The target was a bacterial peptide ABC transporter substrate-binding protein.

Target sequence: MAVSIPESDWKKFRRLREVALERFCDRTLQEIAKLAADASSGLHQRYLKIYTLMQRRDREMGRAFDDPRRSWALQQLSVMYALGLLEVGELDAFTDKTREVVKFLSTR

Starting minibinder sequence: MSIIERLYEAPSPAAMRRIYRELDAKGQELAAEVHPGVDDGDDSDPAFEATYARFAAYRRWRRQ

Structure prediction before any mutation:
């Protein structure tokens, strides 16, 4: 049974997590700004849309980023990939098994 | 929803077992990397309780 990723994957995960967190926050803040500026909705409706967005993004934040542990890195990396937070080639440095699992778990 | 998101959204171990059972043989092999009981072919409800607890451990801590 594979319990933990290799040490090299764990080191790469920790660096990539920092970058992915910044991307997640940037995208979320852009979404908030777009909702706040959407004049086709009334002010109360905009407030409610932003509230609902933040509830969903907060759950995603927790799954992808909270309390990283080596034994959970595959789940967290898979969430990052599924959410589109990793750029082309950023999985290439990981071992074959890690890439295969992450790509599979991120499919619909 | 992606497979990993469905695992996090599963409301119970039985729901996770159902997600696992829907995968083909290759998918089950790959999912075993995040489901510790699957390596020996154990797809019982107790095996999925361990997996559910593992996924539930990623709770976002927040101001209430």
């Amino acid at each position: 049974m594979a319990v933990s990723i290799p040490e090299s994957d764990w080191k790469k995960f920790r660096r990539l997590r920092e970058v992915a967190l910044e991307r997640f926050c940037d995208r979320t803040l852009q979404e908030i700004a777009k909702l706040a500026a959407d004049a086709s909705s009334g002010l109360h409706q905009r407030y409610l849309k932003i509230y609902t967005l933040m509830q969903r993004r907060d759950r995603e934040m927790g799954r992808a980023f909270d309390d990283p542990r080596r034994s959970w890195a595959l789940q967290q990396l898979s969430v990052m990939y599924a959410l589109g937070l990793l750029e082309v080639g950023e999985l290439d440095a990981f071992t074959d098994k890690t890439r295969e699992v992450v790509k599979f778990l991120s499919t619909r | 929803m992606s497979i990993i998101e469905r695992l996090y959204e599963a409301p119970s171990p039985a729901a996770m077992r159902r997600i696992y059972r829907e995968l083909d043989a290759k998918g089950q092999e790959l999912a075993a990397e995040v489901h510790p009981g699957v390596d020996d072919g154990d797809d019982s409800d107790p095996a999925f309780e361990a997996t559910y607890a593992r996924f539930a451990a990623y709770r976002r801590w927040r101001r209430q």

All structures and outcomes described here came from computational prediction rather than measurement, and real binding may differ.

The first design carried M1Q/A56S. Binder Met1 had only grazed target Thr107 and Arg108, and Ala56, in the binder's fourth helix, had no steady target contact. With these swaps, the complex was predicted to be more tightly bound, and both were kept. Gln1 grazed the same residues and Ser56 stayed clear, so the contacts did not explain the gain.

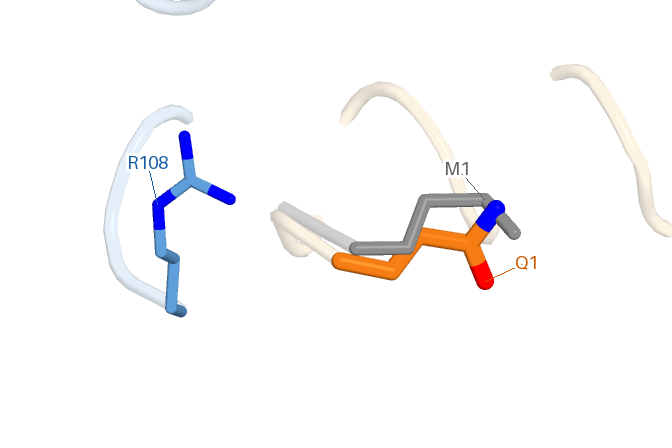
M1Q beside target Arg108, with the old side chain in gray, the new one in orange and the target in blue. Only one of the repeated predictions is pictured each time, with dashes for its possible hydrogen bonds; the description keeps to bonds found in a majority of the models.

In A31F/H35F, the swaps replaced Ala31 of the binder's third helix, which brushed target Phe104, and His35 of the following loop, which had no steady partner. The binder was expected to bind about as tightly as the best design so far, and neither swap was retained. Phe31 packed against target Phe104 and Phe35 just reached target Gln75, but losses elsewhere, including the salt bridge from binder Lys26 to target Glu100, may have offset this.

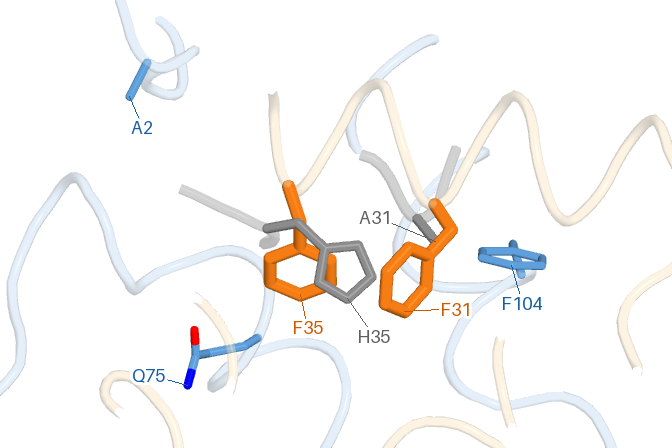
A31F/H35F with target Ala2, Gln75 and Phe104.

The next design was Y8F/E33L/F55M/Y58L. In the binder's first helix, Tyr8 had packed against target Arg63 and Val79 and hydrogen-bonded to Gln75. Binder Glu33 had rested on target Val101, Phe55 on target Gln75, and Tyr58 on target Gly62 and Arg63, hydrogen-bonding to the latter. The variant was predicted to perform far worse than the best design so far. Phe8 kept its packing without the hydrogen bond, Leu33 met target Val3 and Lys97, and Met55 and Leu58 shifted to target Trp72. Losing both tyrosines' hydrogen bonds may have mattered, although no swap could be blamed individually.

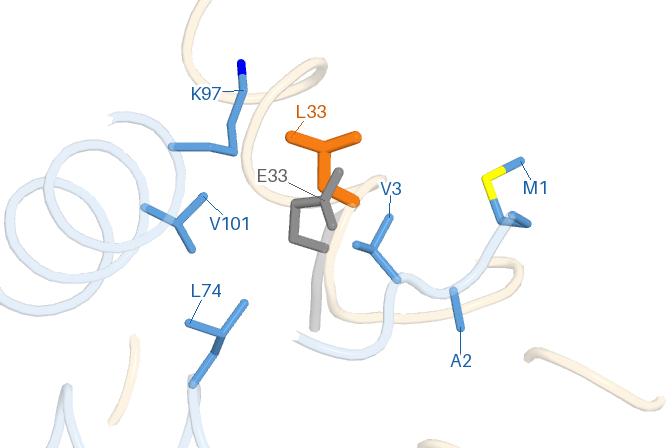
E33L with target Met1, Ala2, Val3, Leu74, Lys97 and Val101.

A31F/E49L combined the swap beside target Phe104 with one at Glu49, a fourth-helix binder residue without steady target contact. In the model, this variant engaged the target far less strongly than the best design so far. Phe31 again packed on target Phe104 and Leu49 stayed clear, while binder Val34 traded target Gln75 and Leu105 for Val101. The third helix may have been seated less well.

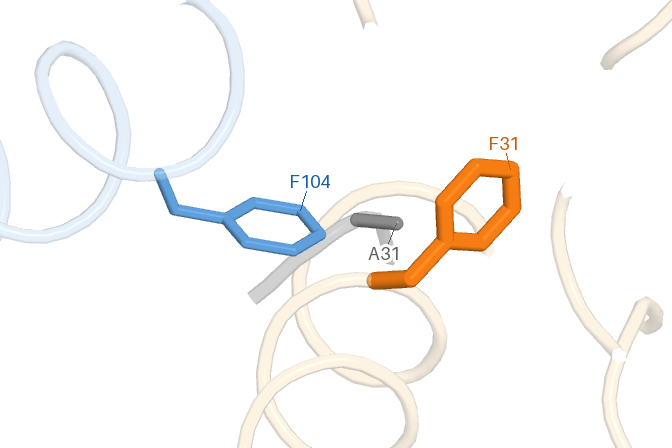
A31F beside target Phe104.

A32D/H35F replaced binder Ala32, which grazed target Met1, and the non-contacting His35. The modelled complex seemed more loosely bound, and the pair was dropped. Neither new residue made steady contact with the target, leaving little to explain the decline.

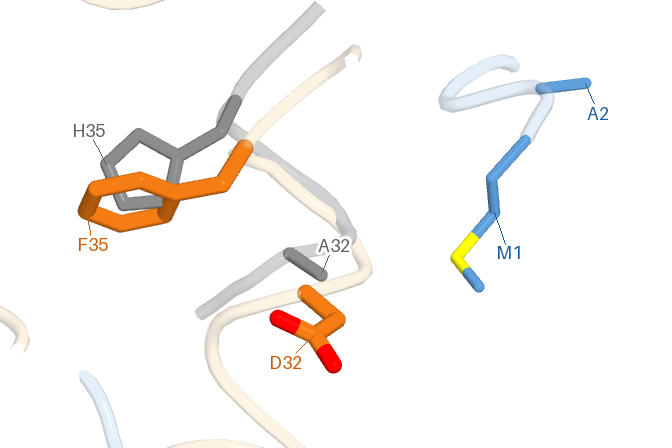
A32D/H35F with target Met1 and Ala2.

G27N/E33Q altered the binder's third helix, where Gly27 lay lightly against target Phe104 and Glu33 packed on target Val101. The binder was predicted to bind far less tightly. It could not be placed on the target with confidence, so neither new contacts nor the responsible swap could be identified.

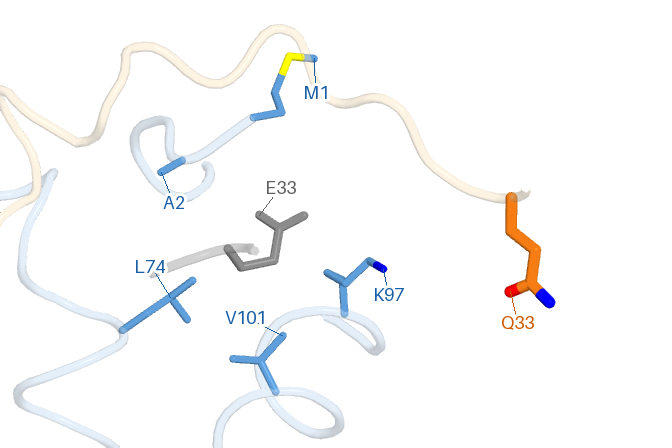
G27N/E33Q laid onto the earlier design's pose, showing E33Q with target Met1, Ala2, Leu74, Lys97 and Val101.

E33V changed only the binder glutamate lying against target Val101. Its computed performance fell far below that of the best design so far, again without a reliable binding arrangement. Valine branches close to the backbone and suits helices poorly, so it may have unsettled this stretch despite offering a nonpolar surface.

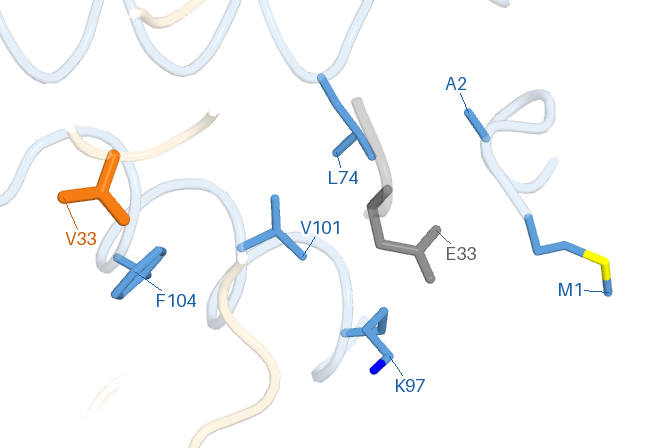
E33V laid onto the earlier design's pose, with target Met1, Ala2, Leu74, Lys97, Val101 and Phe104.

M16F/A31F/H35F/E49L joined three earlier swaps to one in the binder's second helix. Of the old residues, only Ala31 had reached the target, lightly, at Phe104. The variant was predicted to engage the target more strongly than the best design so far, and all four swaps were carried forward. Phe31 packed on target Phe104 and Leu105, and Phe35 on target Gln75 and Leu105, while Phe16 and Leu49 made no steady contact. Two rings covering this largely nonpolar patch plausibly helped, but A31F/H35F alone had brought no gain, so the credit belonged to the combination.

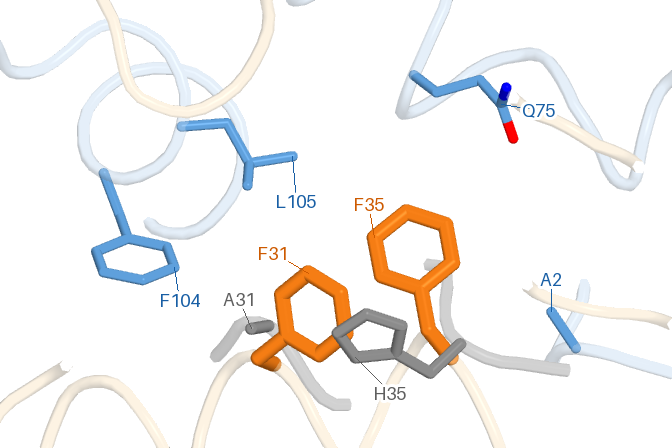
A31F/H35F with target Ala2, Gln75, Phe104 and Leu105.

V34A/F35P acted where the binder's third helix ended. Val34 had packed on target Leu74 and Val101, and Phe35 on target Gln75 and Leu105. The complex was expected to be far more loosely bound, and the binder's position became uncertain. Both swaps removed nonpolar bulk and proline also restricted the backbone, any of which could have undone the fit.

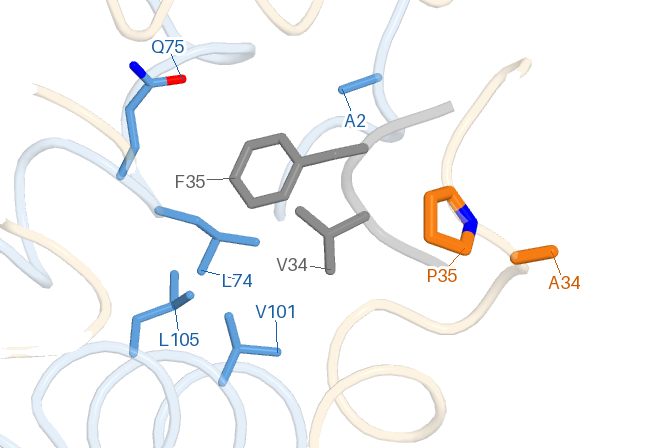
V34A/F35P laid onto the earlier design's pose, with target Ala2, Leu74, Gln75, Val101 and Leu105.

A32D was then tried alone, at a binder position that by now had no steady target contact. The binder was predicted to bind more tightly, and the swap was kept. Asp32 made no contact either, and binder Phe31 even lost its packing on target Leu105, so the interface offered no explanation. The earlier decline with A32D/H35F suggested that the effect depended on the surrounding sequence.

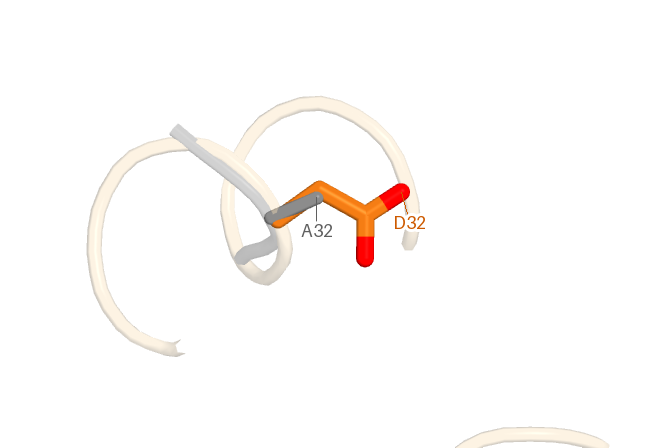
A32D, with no target residue close enough to be drawn.

G27M/P36M replaced binder Gly27, which skimmed target Phe104, and the loop residue Pro36, which sat on target Ala2. The variant was computed to perform worse than the best design so far. Met27 packed on target Phe104 and Met36 on target Met1 and Ala2, but binder Ile4 lost target Gln75 and binder Phe35 lost target Leu105. The longer side chains may have gained their contacts at the expense of existing ones.

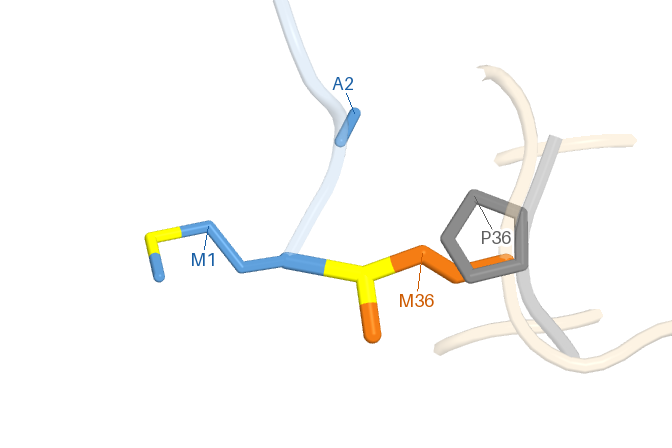
P36M with target Met1 and Ala2.

Y8L/T51L/Y52A/Y58W followed. Binder Tyr8 still lay on target Arg63 and Val79 and hydrogen-bonded to Gln75, while binder Tyr58 packed on target Arg59, Gly62 and Arg63 and hydrogen-bonded to the Arg59 backbone. Thr51 and Tyr52 had no steady target partners. Predicted engagement was far weaker than for the best design so far. Leu8 retained only target Arg63, Trp58 lay on target Asp58 and Gly62, and positions 51 and 52 stayed clear. Neither tyrosine replacement reproduced the original reach or hydrogen bonding, a likely contributor to the loss.

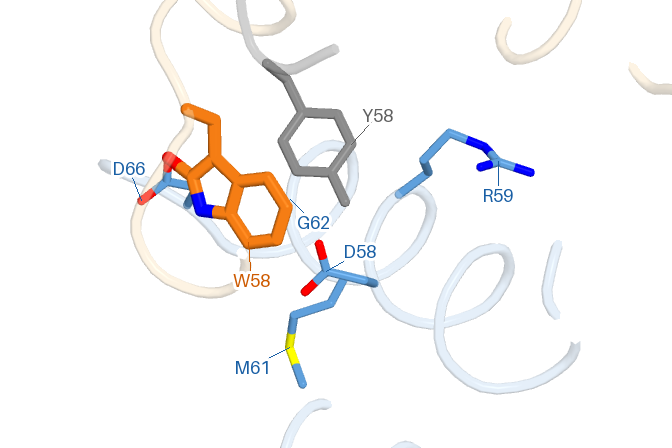
Y58W with target Asp58, Arg59, Met61, Gly62 and Asp66, the old binder laid onto the new pose.

Y8G/F55L changed the same Tyr8, along with binder Phe55, which packed on target Gln75. The modelled complex seemed far more loosely bound. Leu55 preserved that packing, but Gly8 scarcely reached target Arg63, and binder residues 34 to 36 each lost a contact. The missing ring at position 8, together with glycine's tendency to loosen helices, was the likelier cause, though the swaps were not separated.

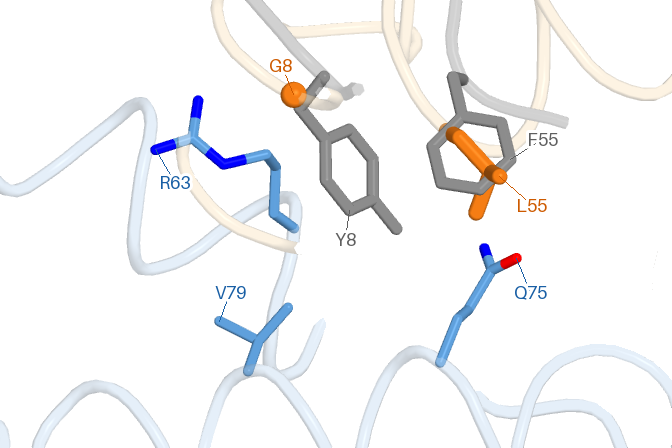
Y8G/F55L with target Arg63, Gln75 and Val79.

In Q1E/F16M/E33A/L49Q, the main contacting residue replaced was binder Glu33, which by then formed a salt bridge with target Lys97 and a backbone hydrogen bond with target Val3. Gln1 had only grazed the target, and Phe16 and Leu49 had no steady contact. The binder was expected to bind about as tightly, and the best design so far stood. Ala33 lost the salt bridge but kept the backbone bond and packed on target Val3, while the other positions remained peripheral. The bridge thus seemed dispensable in this setting, as did Phe16 and Leu49.

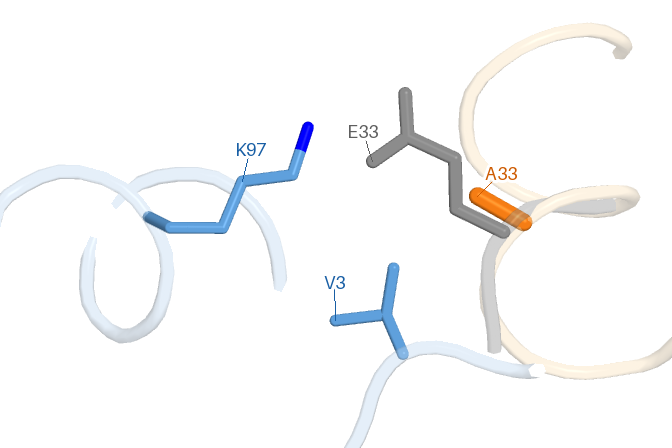
E33A with target Val3 and Lys97.

Y8F/A15S/E33A/A50E again replaced binder Glu33, the partner of target Lys97 and Val3, and removed the hydroxyl through which binder Tyr8 bonded to target Gln75. Ala15 and Ala50 had no steady target contact. The variant was predicted to perform far worse than the best design so far. Phe8 kept its packing, Ala33 kept its backbone bond, and the other two stayed clear, but binder Arg62 lost a salt bridge to target Asp66. Because E33A had just been tolerated, suspicion fell on Y8F, without excluding the other swaps.

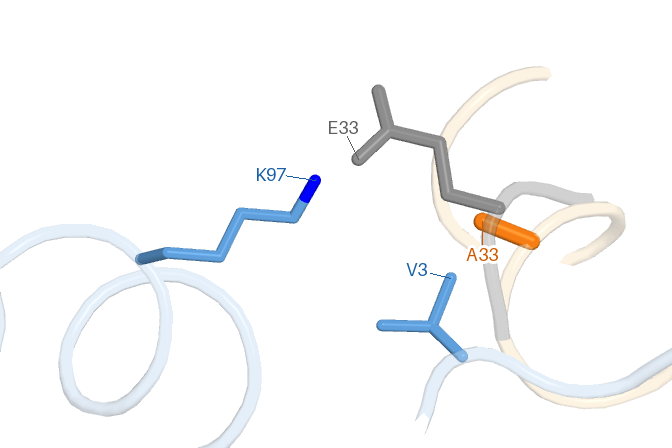
E33A beside target Val3 and Lys97.

V34L/R54H replaced binder Val34, which packed on target Leu74 and Val101, and binder Arg54, which lay on target Trp72 and hydrogen-bonded to Gln75 and the Ser71 backbone. In the model, the variant engaged the target more strongly than the best design so far, and both swaps were kept. Leu34 spanned target Val101, Phe104 and Leu105. His54 retained only the packing on target Trp72, where binder Phe35 and Phe55 joined it. Better nonpolar and aromatic packing may have outweighed the lost hydrogen bonds. These included the one from binder Tyr8 to target Gln75, which was therefore apparently not essential.

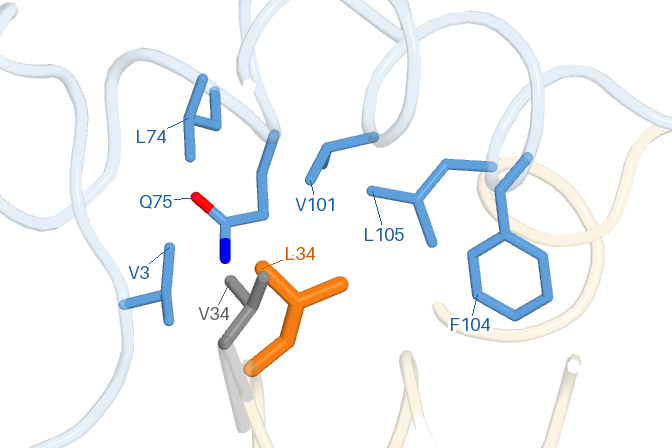
V34L with target Val3, Leu74, Gln75, Val101, Phe104 and Leu105.

Y8R replaced only the binder tyrosine packed against target Arg63 and Val79. The complex was predicted to be far more loosely bound, and no dependable placement of the binder emerged. Arginine probably suited neither neighbour, bringing a like charge toward target Arg63 and removing the ring from target Val79.

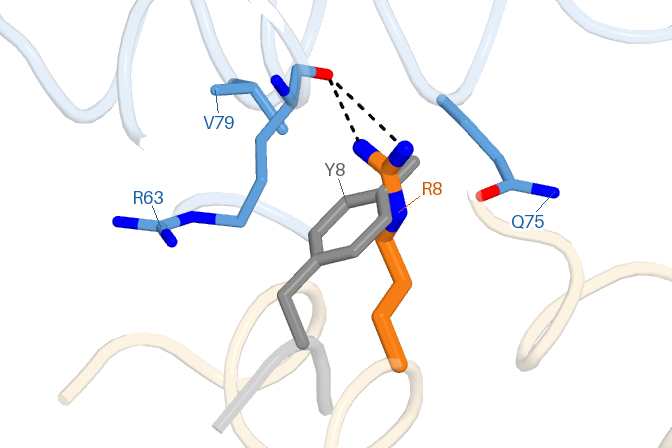
Y8R laid onto the earlier design's pose, with target Arg63, Gln75 and Val79.

The best design overall carried M1Q/M16F/A31F/A32D/V34L/H35F/E49L/R54H/A56S. It was predicted to bind far better than the starting design, with a confidently modelled interface.

Final sequence: QSIIERLYEAPSPAAFRRIYRELDAKGQELFDELFPGVDDGDDSDPAFLATYAHFSAYRRWRRQ

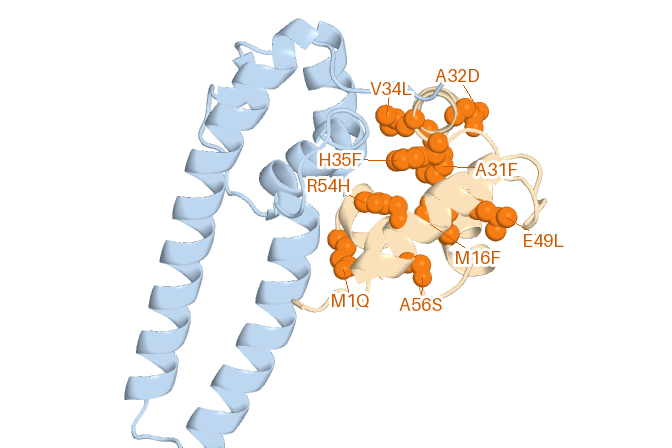
The whole final complex, with the target in pale blue, the binder in pale orange and side chains that differ from the start as orange spheres.

Taken together, the predictions favored nonpolar cover for target Val101, Phe104 and Leu105, supplied by binder Ile3, Ile4, Leu23, Leu30 and Leu34, with the two isoleucines also forming backbone hydrogen bonds. They favored aromatic side chains at binder positions 35, 54 and 55 around target Trp72, although these were assessed only in combinations. Tyrosine was preferred at position 8, against target Arg63 and Val79, where every design that replaced it fared far worse. It also seemed best left at position 58, against target Gly62, Arg63 and Asp66, though it was only ever replaced alongside Tyr8. Salt bridges from binder Glu9, Lys26, Glu33 and Arg63 to target Arg63, Glu100, Lys97 and Asp58, respectively, completed the interface.

The predictions argued against arginine at binder position 8 and valine at 33, where alanine could be tolerated. With less certainty, they disfavored shrinking the side chains at 34 and 35 or enlarging Gly27, since those swaps were only tried in pairs.